Changing an antibody against succinate dehydrogenase assembly factor 2

The starting design is an antibody Fv whose loops sit across the helices and loops of succinate dehydrogenase assembly factor 2 from Leeia, possibly one domain of that protein.

Target: MSDFDRIRWRSRRGLLELDIILERFLINEWHGLSLEEQAIYVEILEETDNDLLDMLNGRTDTQVAHWVPMIERLRKA

Starting design: VH: EVQLVESGGGLVQPGGSLRLSCVASGFTFSNHDMNWVRQAPGKGLEWLSYIRFSGFIKYYADSVKGRFTISRDNAKNSMYLQMNSLRAEDTAVYYCVRESSVYITGNGILVADSWGQGTLVTVSS VL: DIVMTQSPLSLPVTPGEPASISCRSSQSLLDQGEEELDWYLQKPGQSPQLLIYLASERFSGVPDRFSGSGSGTDFTLKISRVEAEDVGVYYCMQNYELYTFGQGTRLEIK

Here is the predicted structure of the unmutated complex.
């Protein structure tokens, strides 16, 4: 598998609403990310599914300052 | 009740082509990832291909990559496997397999929870 | 590519006695604290059915005489007391990176 294929596989979470958001983001925006931005996305995937979905729906904000631009991109995806 | 019904199997010559179909009912098909898995007579299970619920993401086993194409039509509750350049070793029962989420404390876990009865493909001179 | 190796490949068992099936992967299946390893049973003449997911979680409707354990590369399915209905072929499957089945373990009543 390519690195992108591995990232897509790991982005499969099993919460349908979250899976829709992450798939759309990866299809439309991944190839435009810098290596640093790609690494931040991988960091964010370490969140639990429920916490990540809450952040992406705007119910909570991240406490990690350098995630803020990526969270905003995911919210808009 | 969940049902997955494969069709399109049969006898085909080496080098030929065949299109398998899987028709789903009893659930919202467009919410589920789907797979094809085969089993040669008297042999074990072999995963062949995966397609995301959206139809946009697909994966293939090396044994079929370049020869087989998975697709889905969510409006018809159907998944397909186009098989080209068939070989004797492709002789098998082909299963349609659904994935679903099991939820544990709000986290999703994807499992292959429903299998069709299979359709037999025989590749023989 | 992840290789899944089961042992034994054939397992004759006396009814009422325990059975144990080993599954070994060529690399760790641990992903985000979870073991990406499932177990299936294919009864004679039937399609496969899910028994265990995440190495140790019983799927809905699976009797509690079935248990799974293991971590990293070494996994075990145990049946505490084999019944006649348990006859069939048992497969482990990794889902860490796509899917790979083990070769199967045929459980038979002797």

Numbering is sequential along each chain. Heavy-chain CDR-H2 lies along the target helix bearing L16, I20, E23 and I27, while CDR-H3 reaches G14, L15 and D49. Heavy-chain D33 and E99 form salt bridges with target R12, and light-chain CDR-L3 gathers around target W9. All structures and changes in binding here are predicted, not measured.

The first mutant carries heavy-chain F53V, replacing a CDR-H2 ring that rests on target L16, D19 and I20. Given this mutation, it is expected to fall far short of the running best, the starting design, in binding the target. Valine reaches only L16, and heavy-chain D33 loses its salt bridge to R12. The smaller side chain probably leaves this patch underfilled.

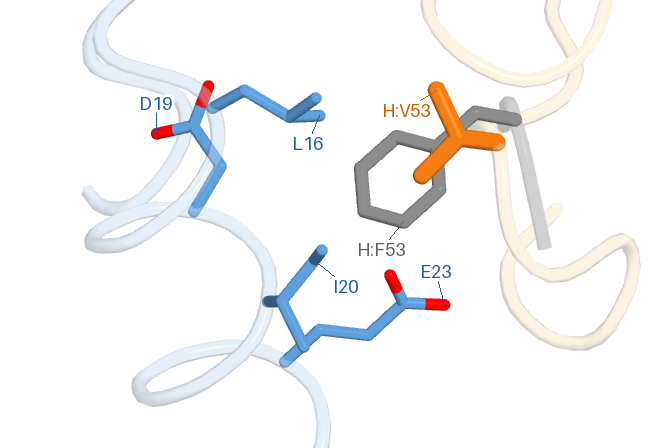
Heavy-chain F53V beside target L16, D19, I20 and E23, with the old side chain gray, the new one orange and target residues blue. The close-ups each come from a single predicted structure, whose polar contacts are dashed; the text counts only contacts that most of the models share.

Next come heavy-chain S54T and G106D with light-chain Y99S. S54 hydrogen-bonds to target E23, G106 grazes D49 and N50, and Y99 lies against W9 and hydrogen-bonds to R12. The combination seems to hurt predicted binding badly. No reliable pose emerges, so losing the ring beside W9 is only a possible cause.

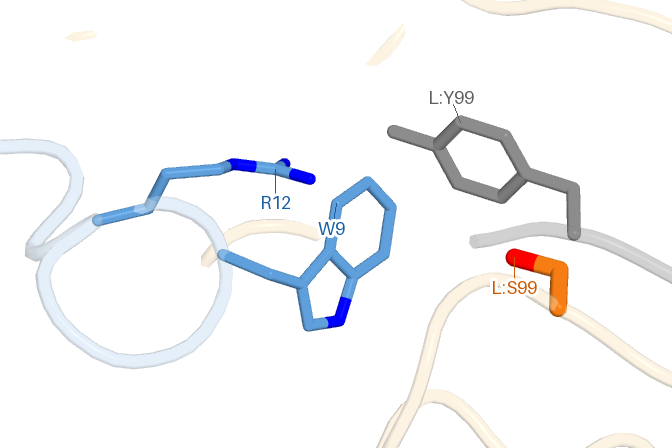
Light-chain Y99S with target W9 and R12.

Heavy-chain S54P alone replaces the serine bonded to target E23. With this mutation, predicted affinity falls. Proline makes no lasting contact, and heavy-chain R52 switches its salt bridge from E23 to D19. Lacking a hydroxyl and restricting the backbone, proline may unsettle CDR-H2.

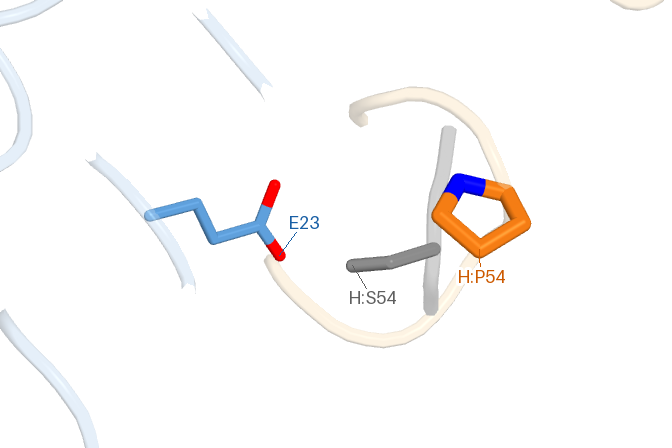
Heavy-chain S54P with target E23.

Light-chain Y99P changes the tyrosine that meets target W9 and R12. This mutant is expected to bind far less well than the running best. Proline still touches W9, but the bond to R12 goes, as do light-chain Y96's bond to W9 and E97's salt bridge to R6. The loop may need an aromatic ring here, or may not accommodate proline's rigidity.

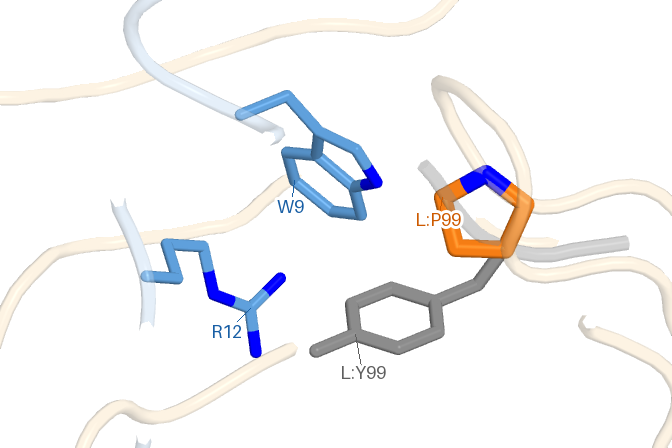
Light-chain Y99P with target W9 and R12.

Heavy-chain F53K, G108W and L110E arrive together. F53 covers target L16, D19 and I20, the G108 backbone bonds to D49, and L110 rests on R12 and G14. In the prediction, these mutations seem very harmful to binding. The pose is too uncertain to read, though putting charges in place of hydrophobic packing could be costly.

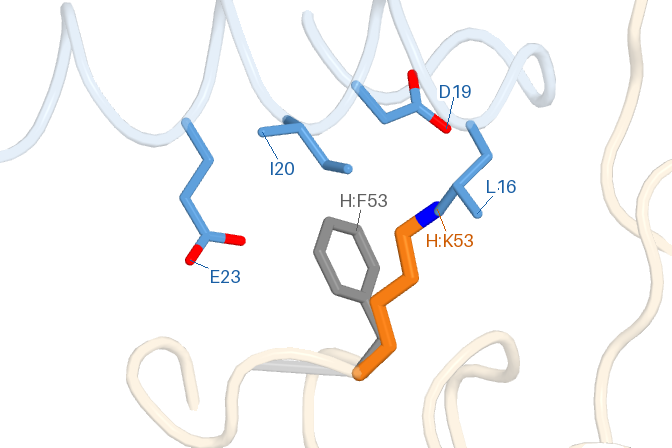
Heavy-chain F53K, laid onto the earlier design's pose, with target L16, D19, I20 and E23.

Light-chain Q32R replaces a CDR-L1 glutamine that only brushes target L45 and E46. Through this mutation, predicted affinity rises, and the mutant becomes the running best. Arginine forms a salt bridge with D49, hydrogen-bonds to the E47 backbone and lies against E46 and R13. Reaching this acidic patch apparently outweighs the nearby positive charge of R13.

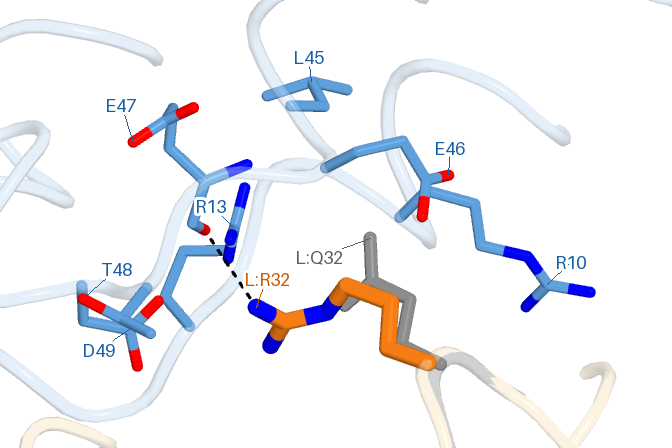
Light-chain Q32R with target R10, R13 and L45 through D49.

Another mutant combines heavy-chain D33E and G106S with light-chain L98P. D33 pairs with target R12, G106 now bonds backbone to backbone with D49 and N50, and L98 contacts M1 and W9. Given these mutations, binding is expected to fall well below the running best. There is no dependable pose, but a longer acid at R12 or a proline in CDR-L3 might disturb the fit.

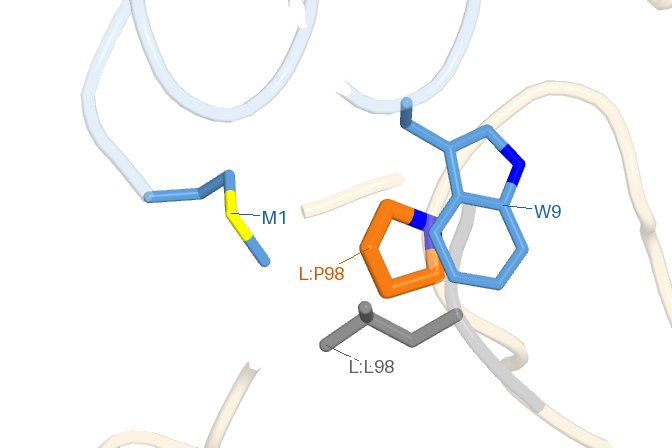
Light-chain L98P with target M1 and W9.

Heavy-chain N107D is tried with light-chain R32S and L98F. N107 touches target T48 and bonds to the D49 backbone, R32 pairs with D49, and L98 meets M1 and W9. The set seems to weaken modelled binding greatly. F98 keeps the leucine's contacts, but S32 bonds only to E46, and D107 puts a negative charge beside D49. Trading attraction for repulsion there is a plausible cause.

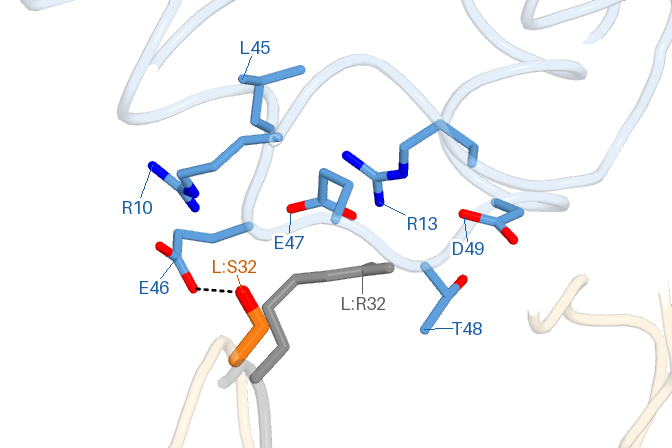
Light-chain R32S with target R10, R13 and L45 through D49.

Heavy-chain L110F joins light-chain R32G and L98G, changing the residues against target R12 and G14, the acidic patch, and M1 and W9, respectively. Predicted affinity drops steeply. F110 adds contact with R13, but G32 has no stable partner and G98 hardly reaches M1 or W9. The ring probably cannot make up for the missing side chains.

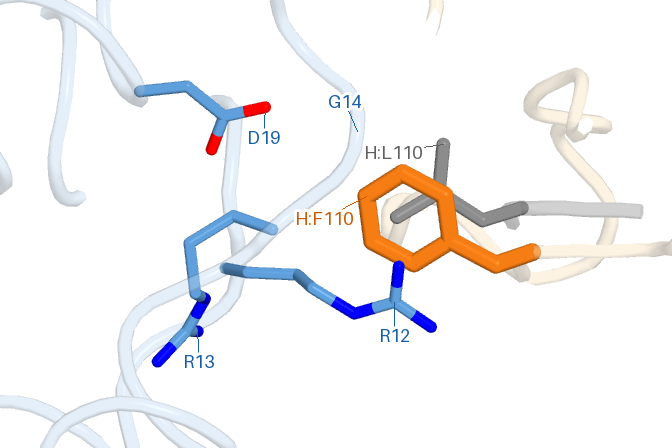
Heavy-chain L110F with target R12, R13, G14 and D19.

Heavy-chain Y50N and Y103F come with light-chain R32P. Y50 touches target W9, Y103 touches L15, and R32 holds D49. This mutant is expected to roughly equal the running best, which stays in place. N50 and F103 keep their predecessors' contacts, while P32 merely skims E46. Heavy-chain R52 gains a salt bridge to D19, but the contacts do not clearly explain why losing the arginine is tolerated.

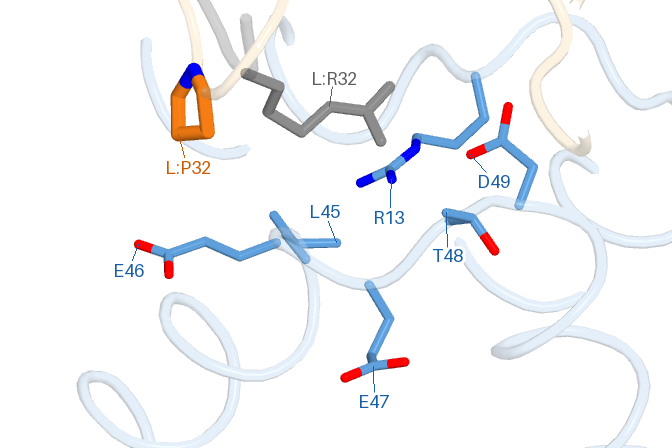
Light-chain R32P with target R13 and L45 through D49.

The next mutations are heavy-chain F56L and G108Y with light-chain Y99F. F56 rests on target I27, G108 bonds through its backbone to D49, and Y99 lies against W9. They seem to help predicted binding, and all are carried forward. L56 and F99 preserve their packing. Y108 keeps the backbone bond and covers G14 and L15, while heavy-chain Y103 moves from L15 to bond with N50. The added packing may help, though no mutation is isolated.

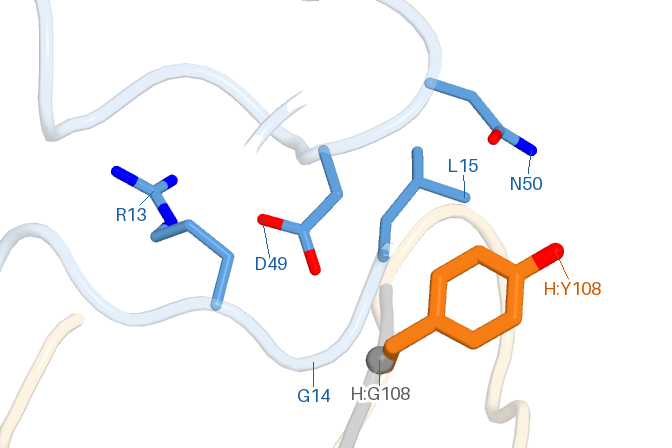
Heavy-chain G108Y with target R13, G14, L15, D49 and N50.

Heavy-chain G106D alone replaces the glycine bonded to the backbone of target D49 and N50. Predicted affinity holds about steady, and the mutation is not kept. Aspartate touches T48 but loses those bonds, perhaps an even exchange.

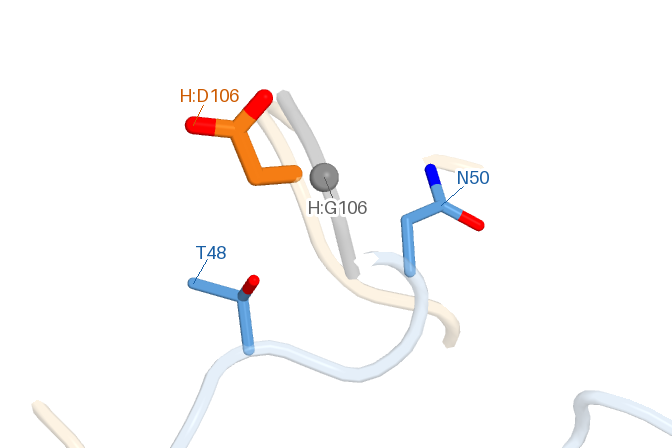
Heavy-chain G106D with target T48 and N50.

Heavy-chain R52G is combined with light-chain Y96R and E97R. R52 rests on target R12 and pairs with E23, Y96 bonds to W9 and R10, and E97 pairs with R6. Given these mutations, the mutant is expected to trail the running best by a wide margin. It finds no trustworthy pose. Removing salt bridges while bringing arginines toward an arginine-rich helix is a likely reason.

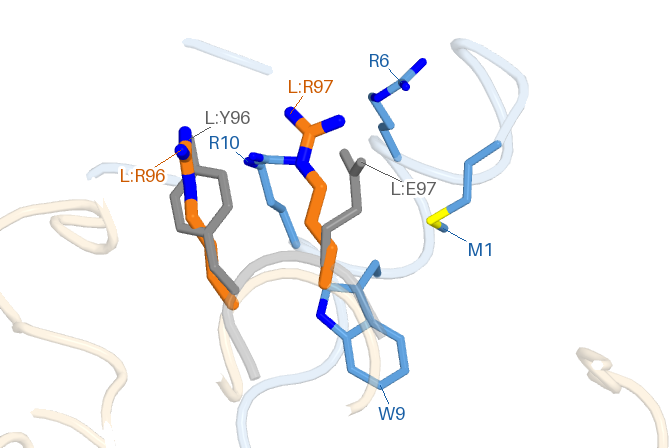
Light-chain E97R and Y96R, laid onto the earlier design's pose, with target M1, R6, W9 and R10.

Heavy-chain Y103E, G106D and I109T all fall in CDR-H3. Y103 bonds to target N50, G106 to the D49 and N50 backbone, and I109 grazes R13. Together they seem to improve computed binding, giving a new running best. D106 now touches T48 while retaining the backbone bonds, and heavy-chain Y59 gains a bond to R8. E103 and T109 have little target contact. Since G106D alone made no clear difference, they may help by adjusting the loop.

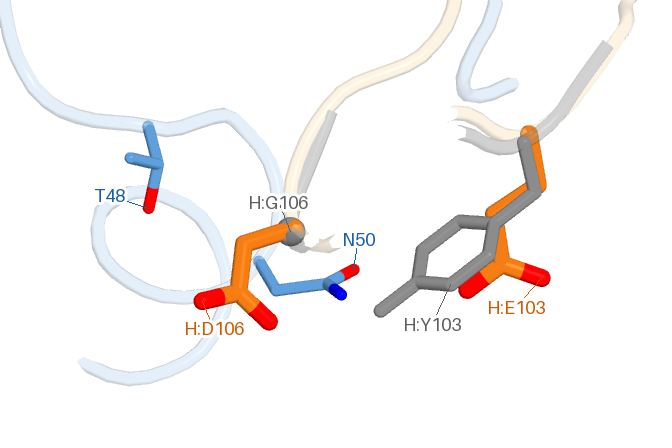
Heavy-chain G106D and Y103E with target T48 and N50.

Heavy-chain R52K, E99L and D106S alter the residues that pair with target E23, pair with R12, and touch T48, respectively. With these mutations, predicted affinity falls sharply. K52 still pairs with E23 and S106 keeps the aspartate's contacts, but L99 has no steady partner, and heavy-chain D33 also releases R12. Leaving R12 without its acids probably does much of the damage.

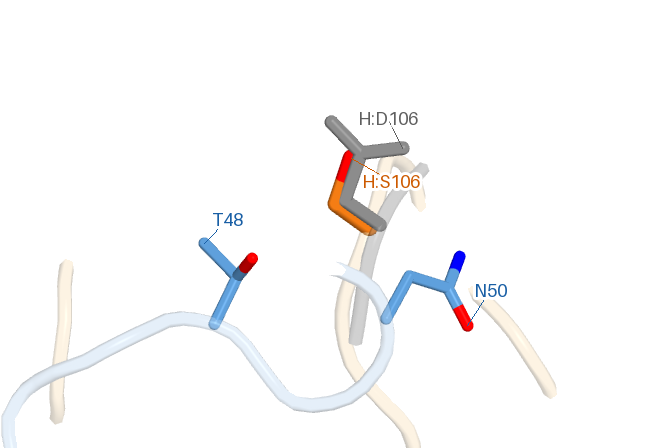
Heavy-chain D106S with target T48 and N50.

Heavy-chain N31Y and E99D accompany light-chain F99S. N31 touches target L16, E99 pairs with R12, and F99 lies against W9. This mutant is expected to bind much more weakly than the running best. Y31 and D99 retain their contacts, but S99 scarcely reaches W9, and heavy-chain S101 lets go of G14. The missing ring is again a suspect, as is the shorter acid.

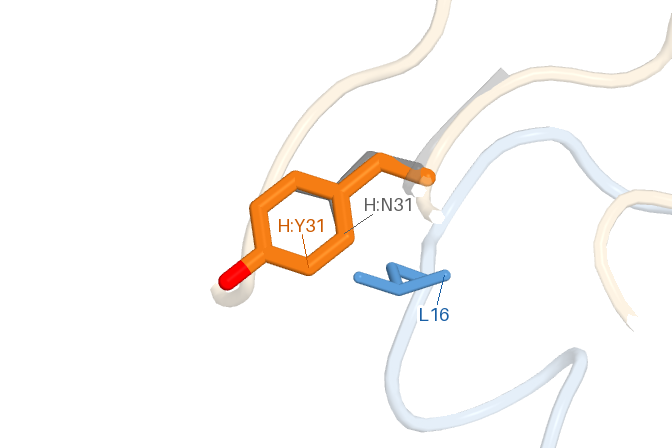
Heavy-chain N31Y with target L16.

The best design overall carries heavy-chain F56L, Y103E, G106D, G108Y and I109T with light-chain Q32R and Y99F. It is predicted to bind far better than the starting design, with a confidently modelled interface.

Final design: VH: EVQLVESGGGLVQPGGSLRLSCVASGFTFSNHDMNWVRQAPGKGLEWLSYIRFSGLIKYYADSVKGRFTISRDNAKNSMYLQMNSLRAEDTAVYYCVRESSVEITDNYTLVADSWGQGTLVTVSS VL: DIVMTQSPLSLPVTPGEPASISCRSSQSLLDRGEEELDWYLQKPGQSPQLLIYLASERFSGVPDRFSGSGSGTDFTLKISRVEAEDVGVYYCMQNYELFTFGQGTRLEIK

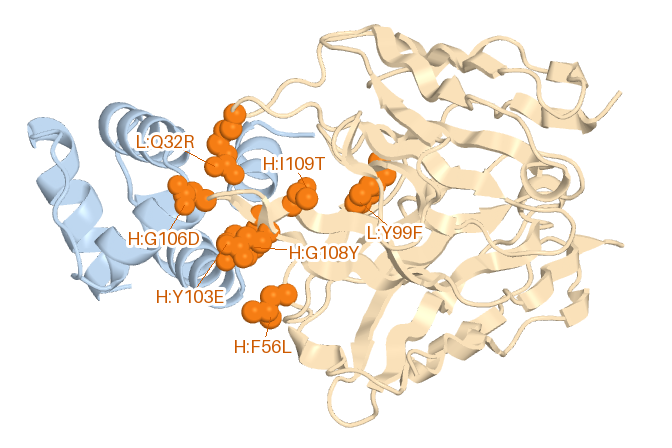
The final complex, target pale blue and binder pale orange, with side chains that differ from the start as orange spheres.

The predictions favor acids at heavy-chain 33 and 99 for target R12, and at light-chain 97 for R6. They favor a large hydrophobic ring at heavy-chain 53 over L16 and I20, with R52 and S54 facing E23. Target W9 appears to want leucine at light-chain 98 and an aromatic ring at 99, whose hydroxyl seems dispensable. Arginine at light-chain 32 suits the acidic patch around D49, though it is not essential in every combination. The best design also keeps CDR-H3 backbone bonds to D49 and N50 and places heavy-chain Y108 over G14 and L15. The predictions argue against proline at heavy-chain 54 or light-chain 99 and against shrinking heavy-chain F53. Less firmly, because the evidence comes from combined mutations, they discourage small side chains beside W9, an acid at heavy-chain 107, and positive charges facing R6 and R10.